# Nanobody design against a PaaX-like Cas2-like domain

The target was the transcriptional repressor PaaX-like central Cas2-like domain-containing protein from the Parcubacteria group.

Target sequence: MLYRIDEIQLKKPTIWDKKWRLIMFDIPHNKKASRDALRAKLRQLDFYPLQKSVFVTPYPCEDEIDFIGSVFGVRSHILILSLPTFSEDGTWQNYFNLKKL

Starting nanobody, numbered sequentially along the chain: QVQLQESGGGLVAAGGSLRLSCAASGNISRINAMGWYRQAPGKERELVASILKTGLTIYADSVKGRFTISRDNAKNTVYLAMASLKPEDTAVYYCAAATFPDGVRYGGYRAVWDYWGQGTQVTVSS

Computed backbone of the complex, before any changes:
Amino acid sequence: MLYRIDEIQLKKPTIWDKKWRLIMFDIPHNKKASRDALRAKLRQLDFYPLQKSVFVTPYPCEDEIDFIGSVFGVRSHILILSLPTFSEDGTWQNYFNLKKL
Amino acid sequence: QVQLQESGGGLVAAGGSLRLSCAASGNISRINAMGWYRQAPGKERELVASILKTGLTIYADSVKGRFTISRDNAKNTVYLAMASLKPEDTAVYYCAAATFPDGVRYGGYRAVWDYWGQGTQVTVSS
């Protein structure tokens, strides 16, 4: 990722490191436009929605999320949590086509 | 400034049960996730279970079906109910909390578990 919000893309390594990244946010009501923009960008980048304020990806994304949060002015309202795989994550793996890798 | 206090560890026979507690105090308003990690001698610290402020729970495969994480919001306390304990569960168990970053933090995002308790020993005898 380099310089512009409209060109940002996640790197998608061919070998999955067996980690999930949860993107969680709690953006105050007075920043609703920024919250909606963040949610739309996460969908555009193919993050999977678990809840209104919780998204997941198998890909490394810390630098991209930091940039996105800075552009939308909500950096302090976003948290990334790294988790291992688990036996009931099949829906997530199917969405990201990880069983074909 | 978040303080985490674990309790409930001890010695228990295989097949037995134990409940760990982790009370959070201090500036707890920014906590969005809490969890339990464990570390056996000579091994890396590993996730056992986590619970988000939204209620979403995740369990390590090694404990799924035997352990239950839960939260009492009124007490700012997270519990780990441990059943069907095995000698392989012997470890120091650590409570952890993840908070939203402050707006003036230098650098990018980091590993998300910001606060840790001192740990409580669980020993499962065969």

All structures and outcomes here are computed predictions, and none was measured in an experiment.

## 1. G103R

G103R in CDR3 was predicted to be neutral. The glycine had only grazed target S76, and the arginine found no lasting partner. A backbone hydrogen bond from binder G107 to target R75 disappeared at no apparent cost. The starting design remained the baseline.

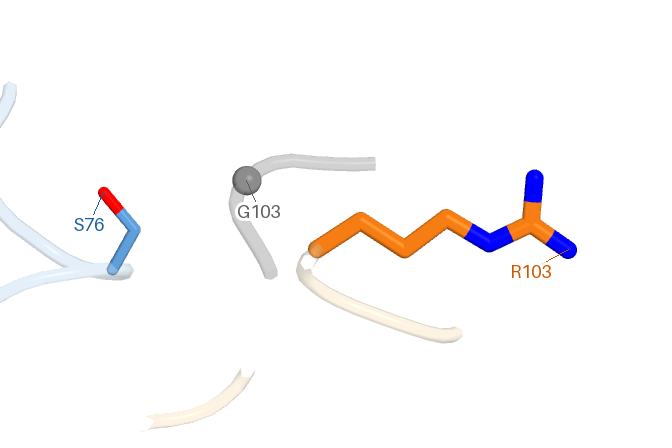
G103R near target S76, with the old side chain in gray, the new one in orange and target residues in blue. Throughout, dashed lines are the polar contacts of just the one model drawn; the discussion ignores those that don't recur across predictions.

## 2. P101A/Y109H

The predicted effect of P101A/Y109H, both in CDR3, was negative. Binder Y109 had lain across target I65, D66, I78 and I80, between a helix and a strand, and hydrogen-bonded to the target's R75 backbone. The smaller, more polar histidine merely brushed target E62, while alanine lost the proline's contact with target S76. Vacating the largely hydrophobic patch was a likely cost, although the two mutations were not separated.

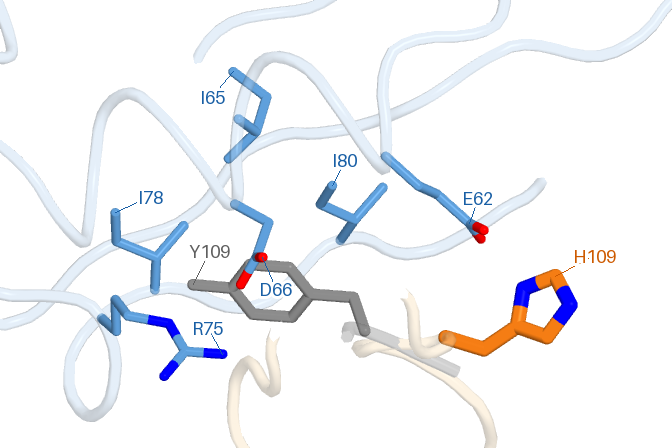
Y109H with target E62, I65, D66, R75, I78 and I80.

## 3. R30S

R30S in CDR1 ranked worse than the baseline. The arginine had made only slight contact with target S76, yet the serine mutant could not be placed reliably on the target. So light a contact did not explain the result.

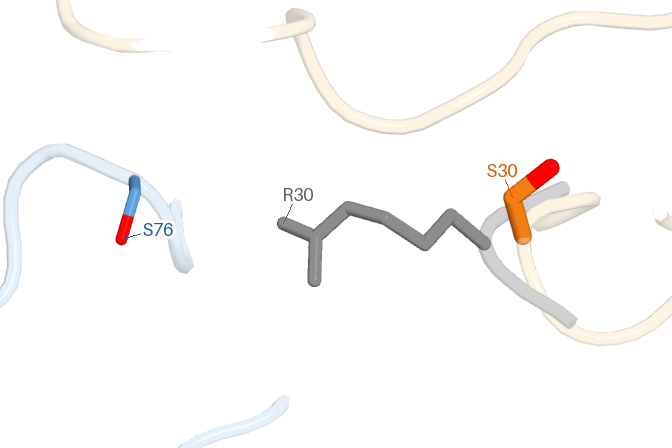
R30S beside target S76.

## 4. S50D

S50D in CDR2 was predicted to be harmless, but it brought no gain and was not kept. Serine and aspartate both just skimmed target L83, suggesting that this position lay far enough from the hydrophobic surface to tolerate a charge.

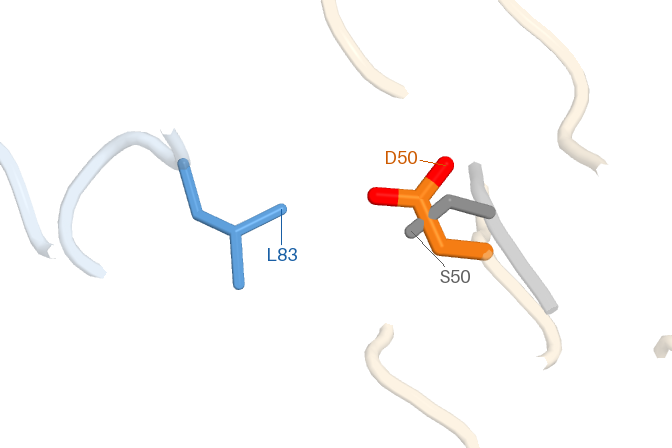
S50D beside target L83.

## 5. Y109F

Y109F ranked level with the baseline, which stayed in place. Phenylalanine still covered target I65, D66, I78 and I80. It lay against target R75 but could not make the tyrosine's hydrogen bond, and the bond from binder G107 to R75 also went. The ring's packing therefore seemed to matter more than the hydroxyl.

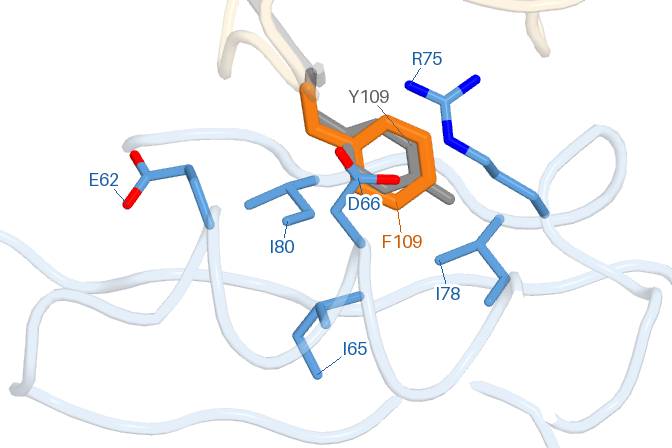
Y109F with target E62, I65, D66, R75, I78 and I80.

## 6. F100Y

F100Y in CDR3 was computed to be unfavorable. Tyrosine kept the phenylalanine's contacts with target F25, D26, H77, I78 and L79 and added a hydrogen bond to the D26 backbone. However, binder P101 came away from target S76, and binder G107 lost its bond to target R75. Fitting the hydroxyl may have shifted the loop enough to outweigh the new bond.

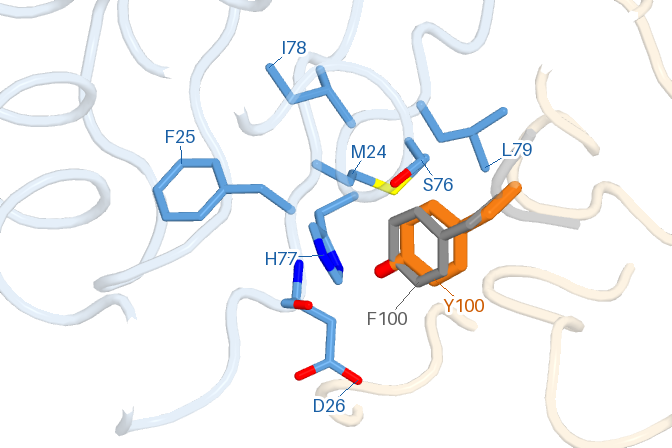
F100Y with target M24, F25, D26, S76, H77, I78 and L79.

## 7. N32F/A98M

N32F/A98M was predicted to be strongly deleterious. Binder N32 in CDR1 and A98 in CDR3 had both rested against L79 on a target strand. With both enlarged, no dependable binding arrangement emerged. Crowding around L79 was a plausible cause, but neither mutation could be blamed individually.

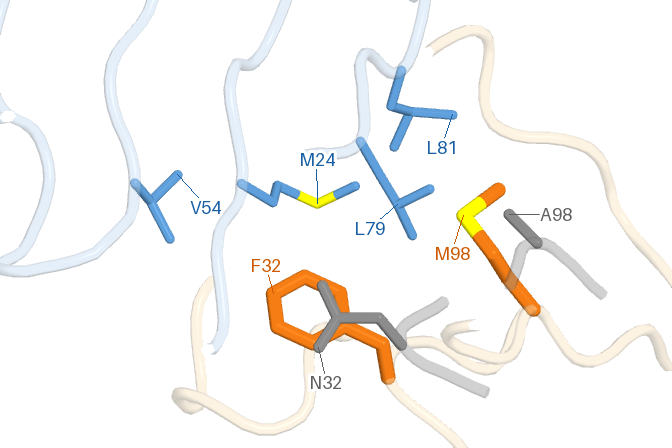
N32F/A98M with target M24, V54, L79 and L81.

## 8. G103V/G108K

G103V/G108K in CDR3 had a neutral predicted effect and was not adopted. Valine lost the glycine's faint contact with target S76. Lysine replaced a glancing contact with target D66 by a salt bridge to D63 on the same helix. The charges matched, but exposed salt bridges often add little because water competes for both partners.

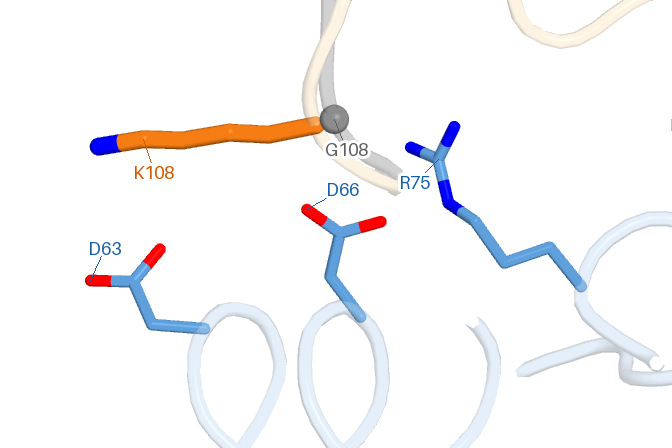
G108K with target D63, D66 and R75.

## 9. G103L

G103L ranked about the same as the baseline and was set aside. Leucine sat more firmly against target S76 than glycine had, while binder G107 lost its bond to target R75. With arginine and valine also tolerated, position 103 appeared to have little influence.

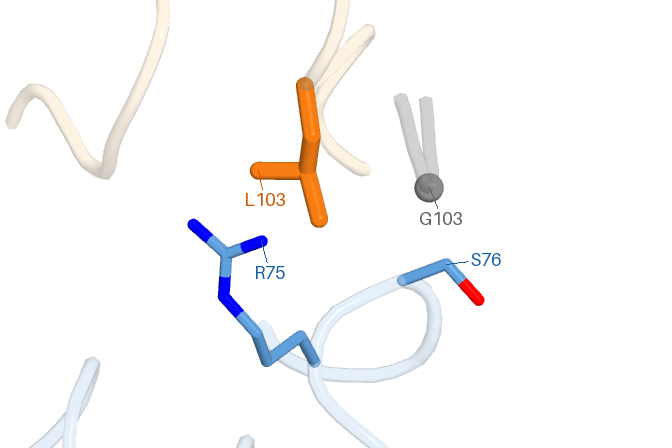
G103L near target R75 and S76, with the old binder superimposed on the new pose.

## 10. G108N

G108N was predicted to be harmful. The glycine's light contact with target D66 vanished, asparagine made no steady contact, and the bond from binder G107 to target R75 broke. Neutral mutants had lost that bond too, so it was not a sufficient explanation. Replacing the flexible glycine may have carried a cost that lysine offset with a salt bridge and asparagine did not.

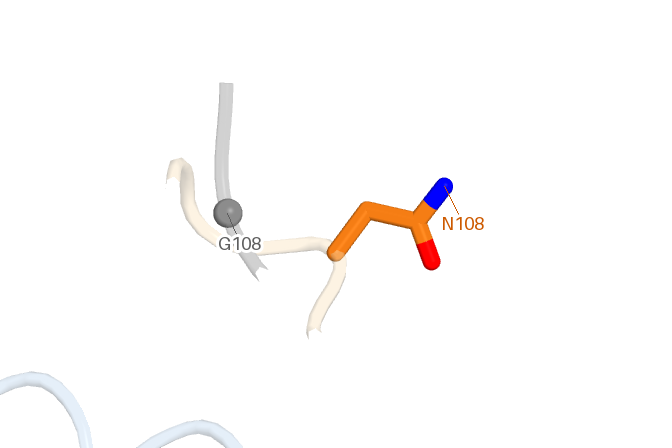
G108N with the old binder superimposed on the new pose and no target residue close enough to draw.

## 11. P101R/Y109D

P101R/Y109D ranked worse than the baseline. Arginine kept only a trace of the proline's contact with target S76. Aspartate left the tyrosine's patch and just reached target S82, while binder V104 moved against target D66 and binder G107 lost its bond to target R75. A short acid was probably a poor match for isoleucines next to an acidic helix, though P101R may also have contributed.

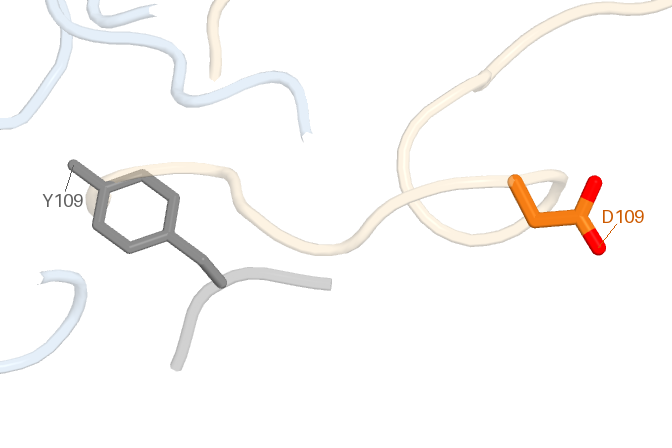
Y109D with the old binder superimposed on the new pose and no target residue close enough to draw.

## 12. R30I

The predicted effect of R30I was strongly negative. As with serine, the mutant had no trustworthy placement on the target. Neither a small polar nor a branched hydrophobic residue could stand in for arginine, so its length or charge may have mattered more than its slight contact with target S76 suggested.

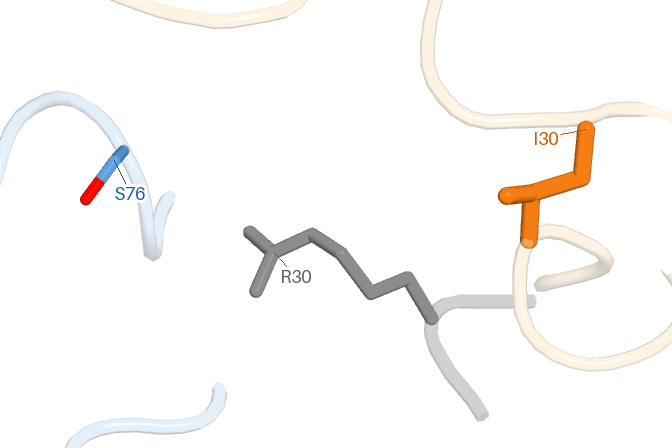
R30I beside target S76.

## 13. F100M/Y109V

F100M/Y109V was predicted to be beneficial and became the baseline. Methionine retained target F25, H77, I78 and L79, and reached M24 in place of D26. Valine kept target D66, I78 and I80 but gave up I65 and the tyrosine's bond to R75. Binder G107 also lost its bond to that residue.

New backbone hydrogen bonds ran from binder V109 to target D66 and from binder A111 to target E62. Slimmer hydrophobic side chains may have let CDR3 settle against the helix, but the gain could not be assigned to either mutation alone.

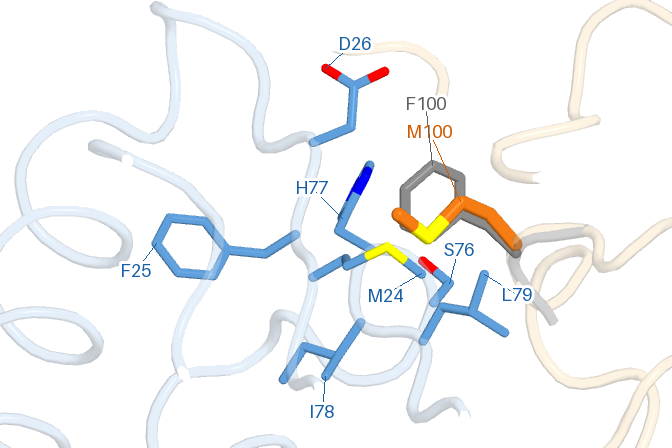
F100M with target M24, F25, D26, S76, H77, I78 and L79.

## 14. N32G

N32G ranked better and was carried forward with F100M/Y109V. In the baseline, the asparagine had lightly touched target M24, D26 and L79, and glycine still grazed M24 and L79. The gains were in CDR2, where binder L52 reached target L81 and binder K53 and T54 met target M24. Binder I58 lost target F86, and binder M100 lost target F25. Removing the side chain probably gave CDR2 room to approach the target's hydrophobic strands.

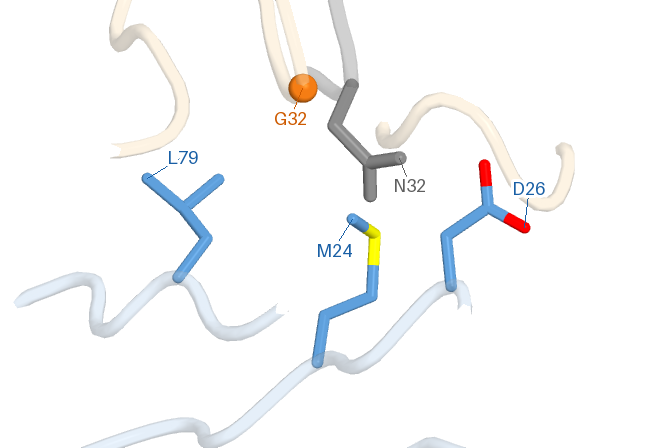
N32G with target M24, D26 and L79.

## 15. G32D/T54S

G32D/T54S was computed to be highly unfavorable. Aspartate put a negative charge close to target D26. Serine kept the threonine's hydrogen bond to target Q51 but, lacking the methyl group, lost target M24 and V54. Binder A33 and L52 left target L81, and binder K53 left target M24, although the contacts given up with N32G returned. Charge repulsion and thinner packing could both have contributed.

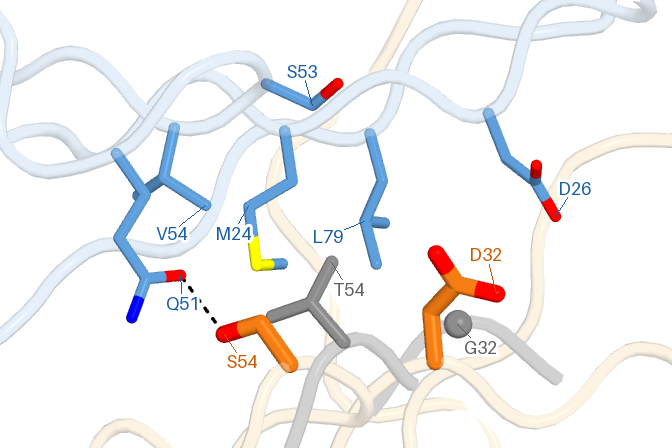
G32D/T54S with target M24, D26, Q51, S53, V54 and L79.

## 16. P101R/V109L

The predicted effect of P101R/V109L was positive, and both mutations joined the baseline. The longer leucine reached target I65 in place of I80, while keeping D66, R75, I78 and the backbone bond to D66. Arginine only skimmed target R75, S76 and I78, whereas proline had rested on S76.

Binder M100 gained target D26, and binder A111 gained target L81 as binder L52 lost it. Backbone bonds from binder G103 to target R75 and from binder G107 to target D66 disappeared. Leucine's fit was a plausible source of the gain, but it was not isolated. P101R had also appeared in the worse-ranked mutant 11, so its own effect remained unclear.

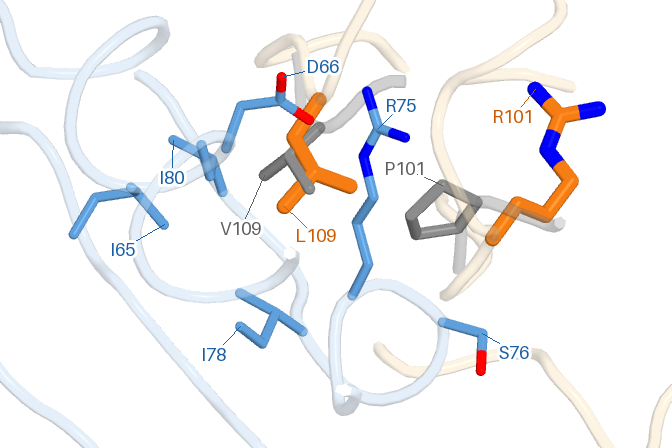
P101R/V109L with target I65, D66, R75, S76, I78 and I80.

## 17. L56D/W113P

L56D/W113P ranked far worse than the baseline. Binder L56 in CDR2 had loosely bordered target L22, L50, Q51 and V54, and binder W113 in CDR3 had lain on target L81. The mutant had no reliable pose. Placing an acid beside a mostly hydrophobic surface, or swapping a large ring for a backbone-constraining proline, could each have been responsible.

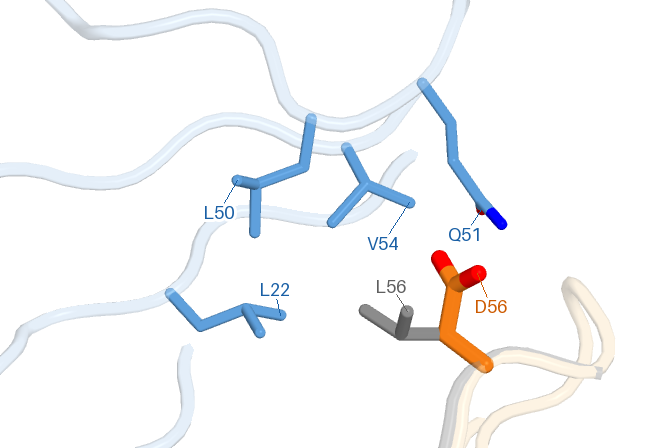
L56D with target L22, L50, Q51 and V54, shown with the mutant superimposed on the earlier design's pose.

## 18. K53F/L109P

K53F/L109P was predicted to be deleterious. In CDR2, phenylalanine lay against target M24, F25 and D26 but sacrificed the lysine's salt bridge to D26. Proline, which has no backbone NH to donate, lost the leucine's bond to target D66 and all of its packing.

Binder V104 moved onto target E62 and D66, and binder M100 regained target F25. Meanwhile binder L52, T54 and R110 lost target L22, M24 and E62, respectively. Either mutation could have driven the decline.

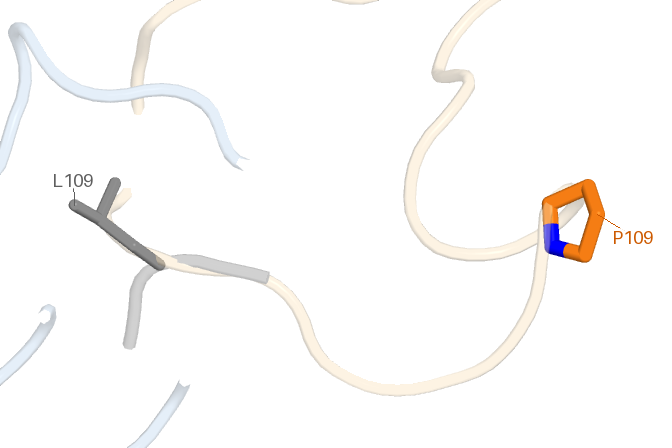
L109P with the old binder superimposed on the new pose and no target residue close enough to draw.

## 19. G108R

G108R was predicted to be neutral and was not kept. Where glycine had brushed target D66 and R75, arginine lay against D66 and formed salt bridges with target D63 and D66. As with lysine, pairing with the acidic helix may only have repaid the cost of replacing glycine.

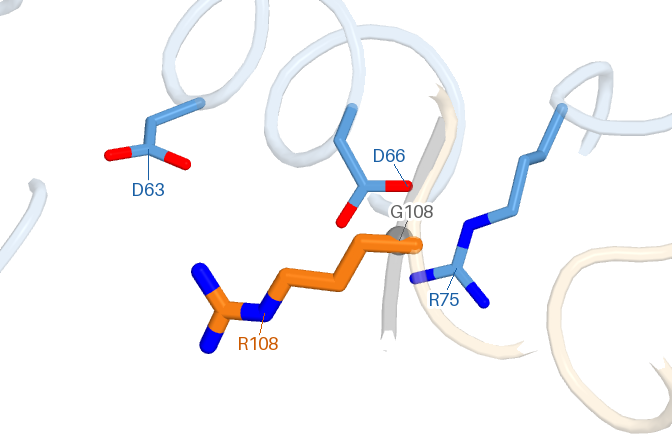
G108R with target D63, D66 and R75.

## Final design

Mutant 16 was the best overall. It carried N32G/F100M/P101R/Y109L relative to the starting nanobody, ranked far better than it, and had a confidently predicted interface.

Final sequence: QVQLQESGGGLVAAGGSLRLSCAASGNISRIGAMGWYRQAPGKERELVASILKTGLTIYADSVKGRFTISRDNAKNTVYLAMASLKPEDTAVYYCAAATMRDGVRYGGLRAVWDYWGQGTQVTVSS

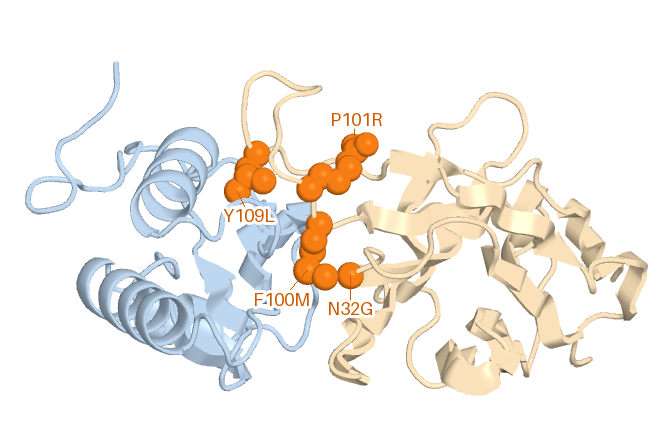
The final complex, with the target in pale blue, the binder in pale orange and side chains that differ from the start as orange spheres.

## What the target wants

The predictions favored hydrophobic coverage of the target's strands. Binder M100 lay across target M24, D26 and H77 to L79, supported by A98 on target L79 and by A111 and W113 on target L81. Binder L109 covered target I65 and I78 while its backbone bonded to target D66. The best combination had aliphatic side chains at 100 and 109, although phenylalanine and tyrosine were also workable at 109. In CDR2, binder L52 covered target L22, M24 and V54, and I58 met target L83. Glycine at binder position 32 appeared to leave room for CDR2 to approach.

Polar contacts surrounded this core. Binder K53 paired with target D26, T54 with target Q51, and R110 with target D63. In the framework, binder D61 bonded to target S87 and K64 to target E88. The predictions also favored keeping binder R30, which bonded to the target's S76 backbone in the final model.

The single mutations to avoid were R30S, R30I, F100Y and G108N. Bulk at binder positions 32 and 98, acids at 32 and 56, proline at 113, and histidine, aspartate or proline at 109 also fared poorly, though only as parts of double mutants. Changes at 50 and 103, and extra salt bridges from 108, brought no predicted benefit.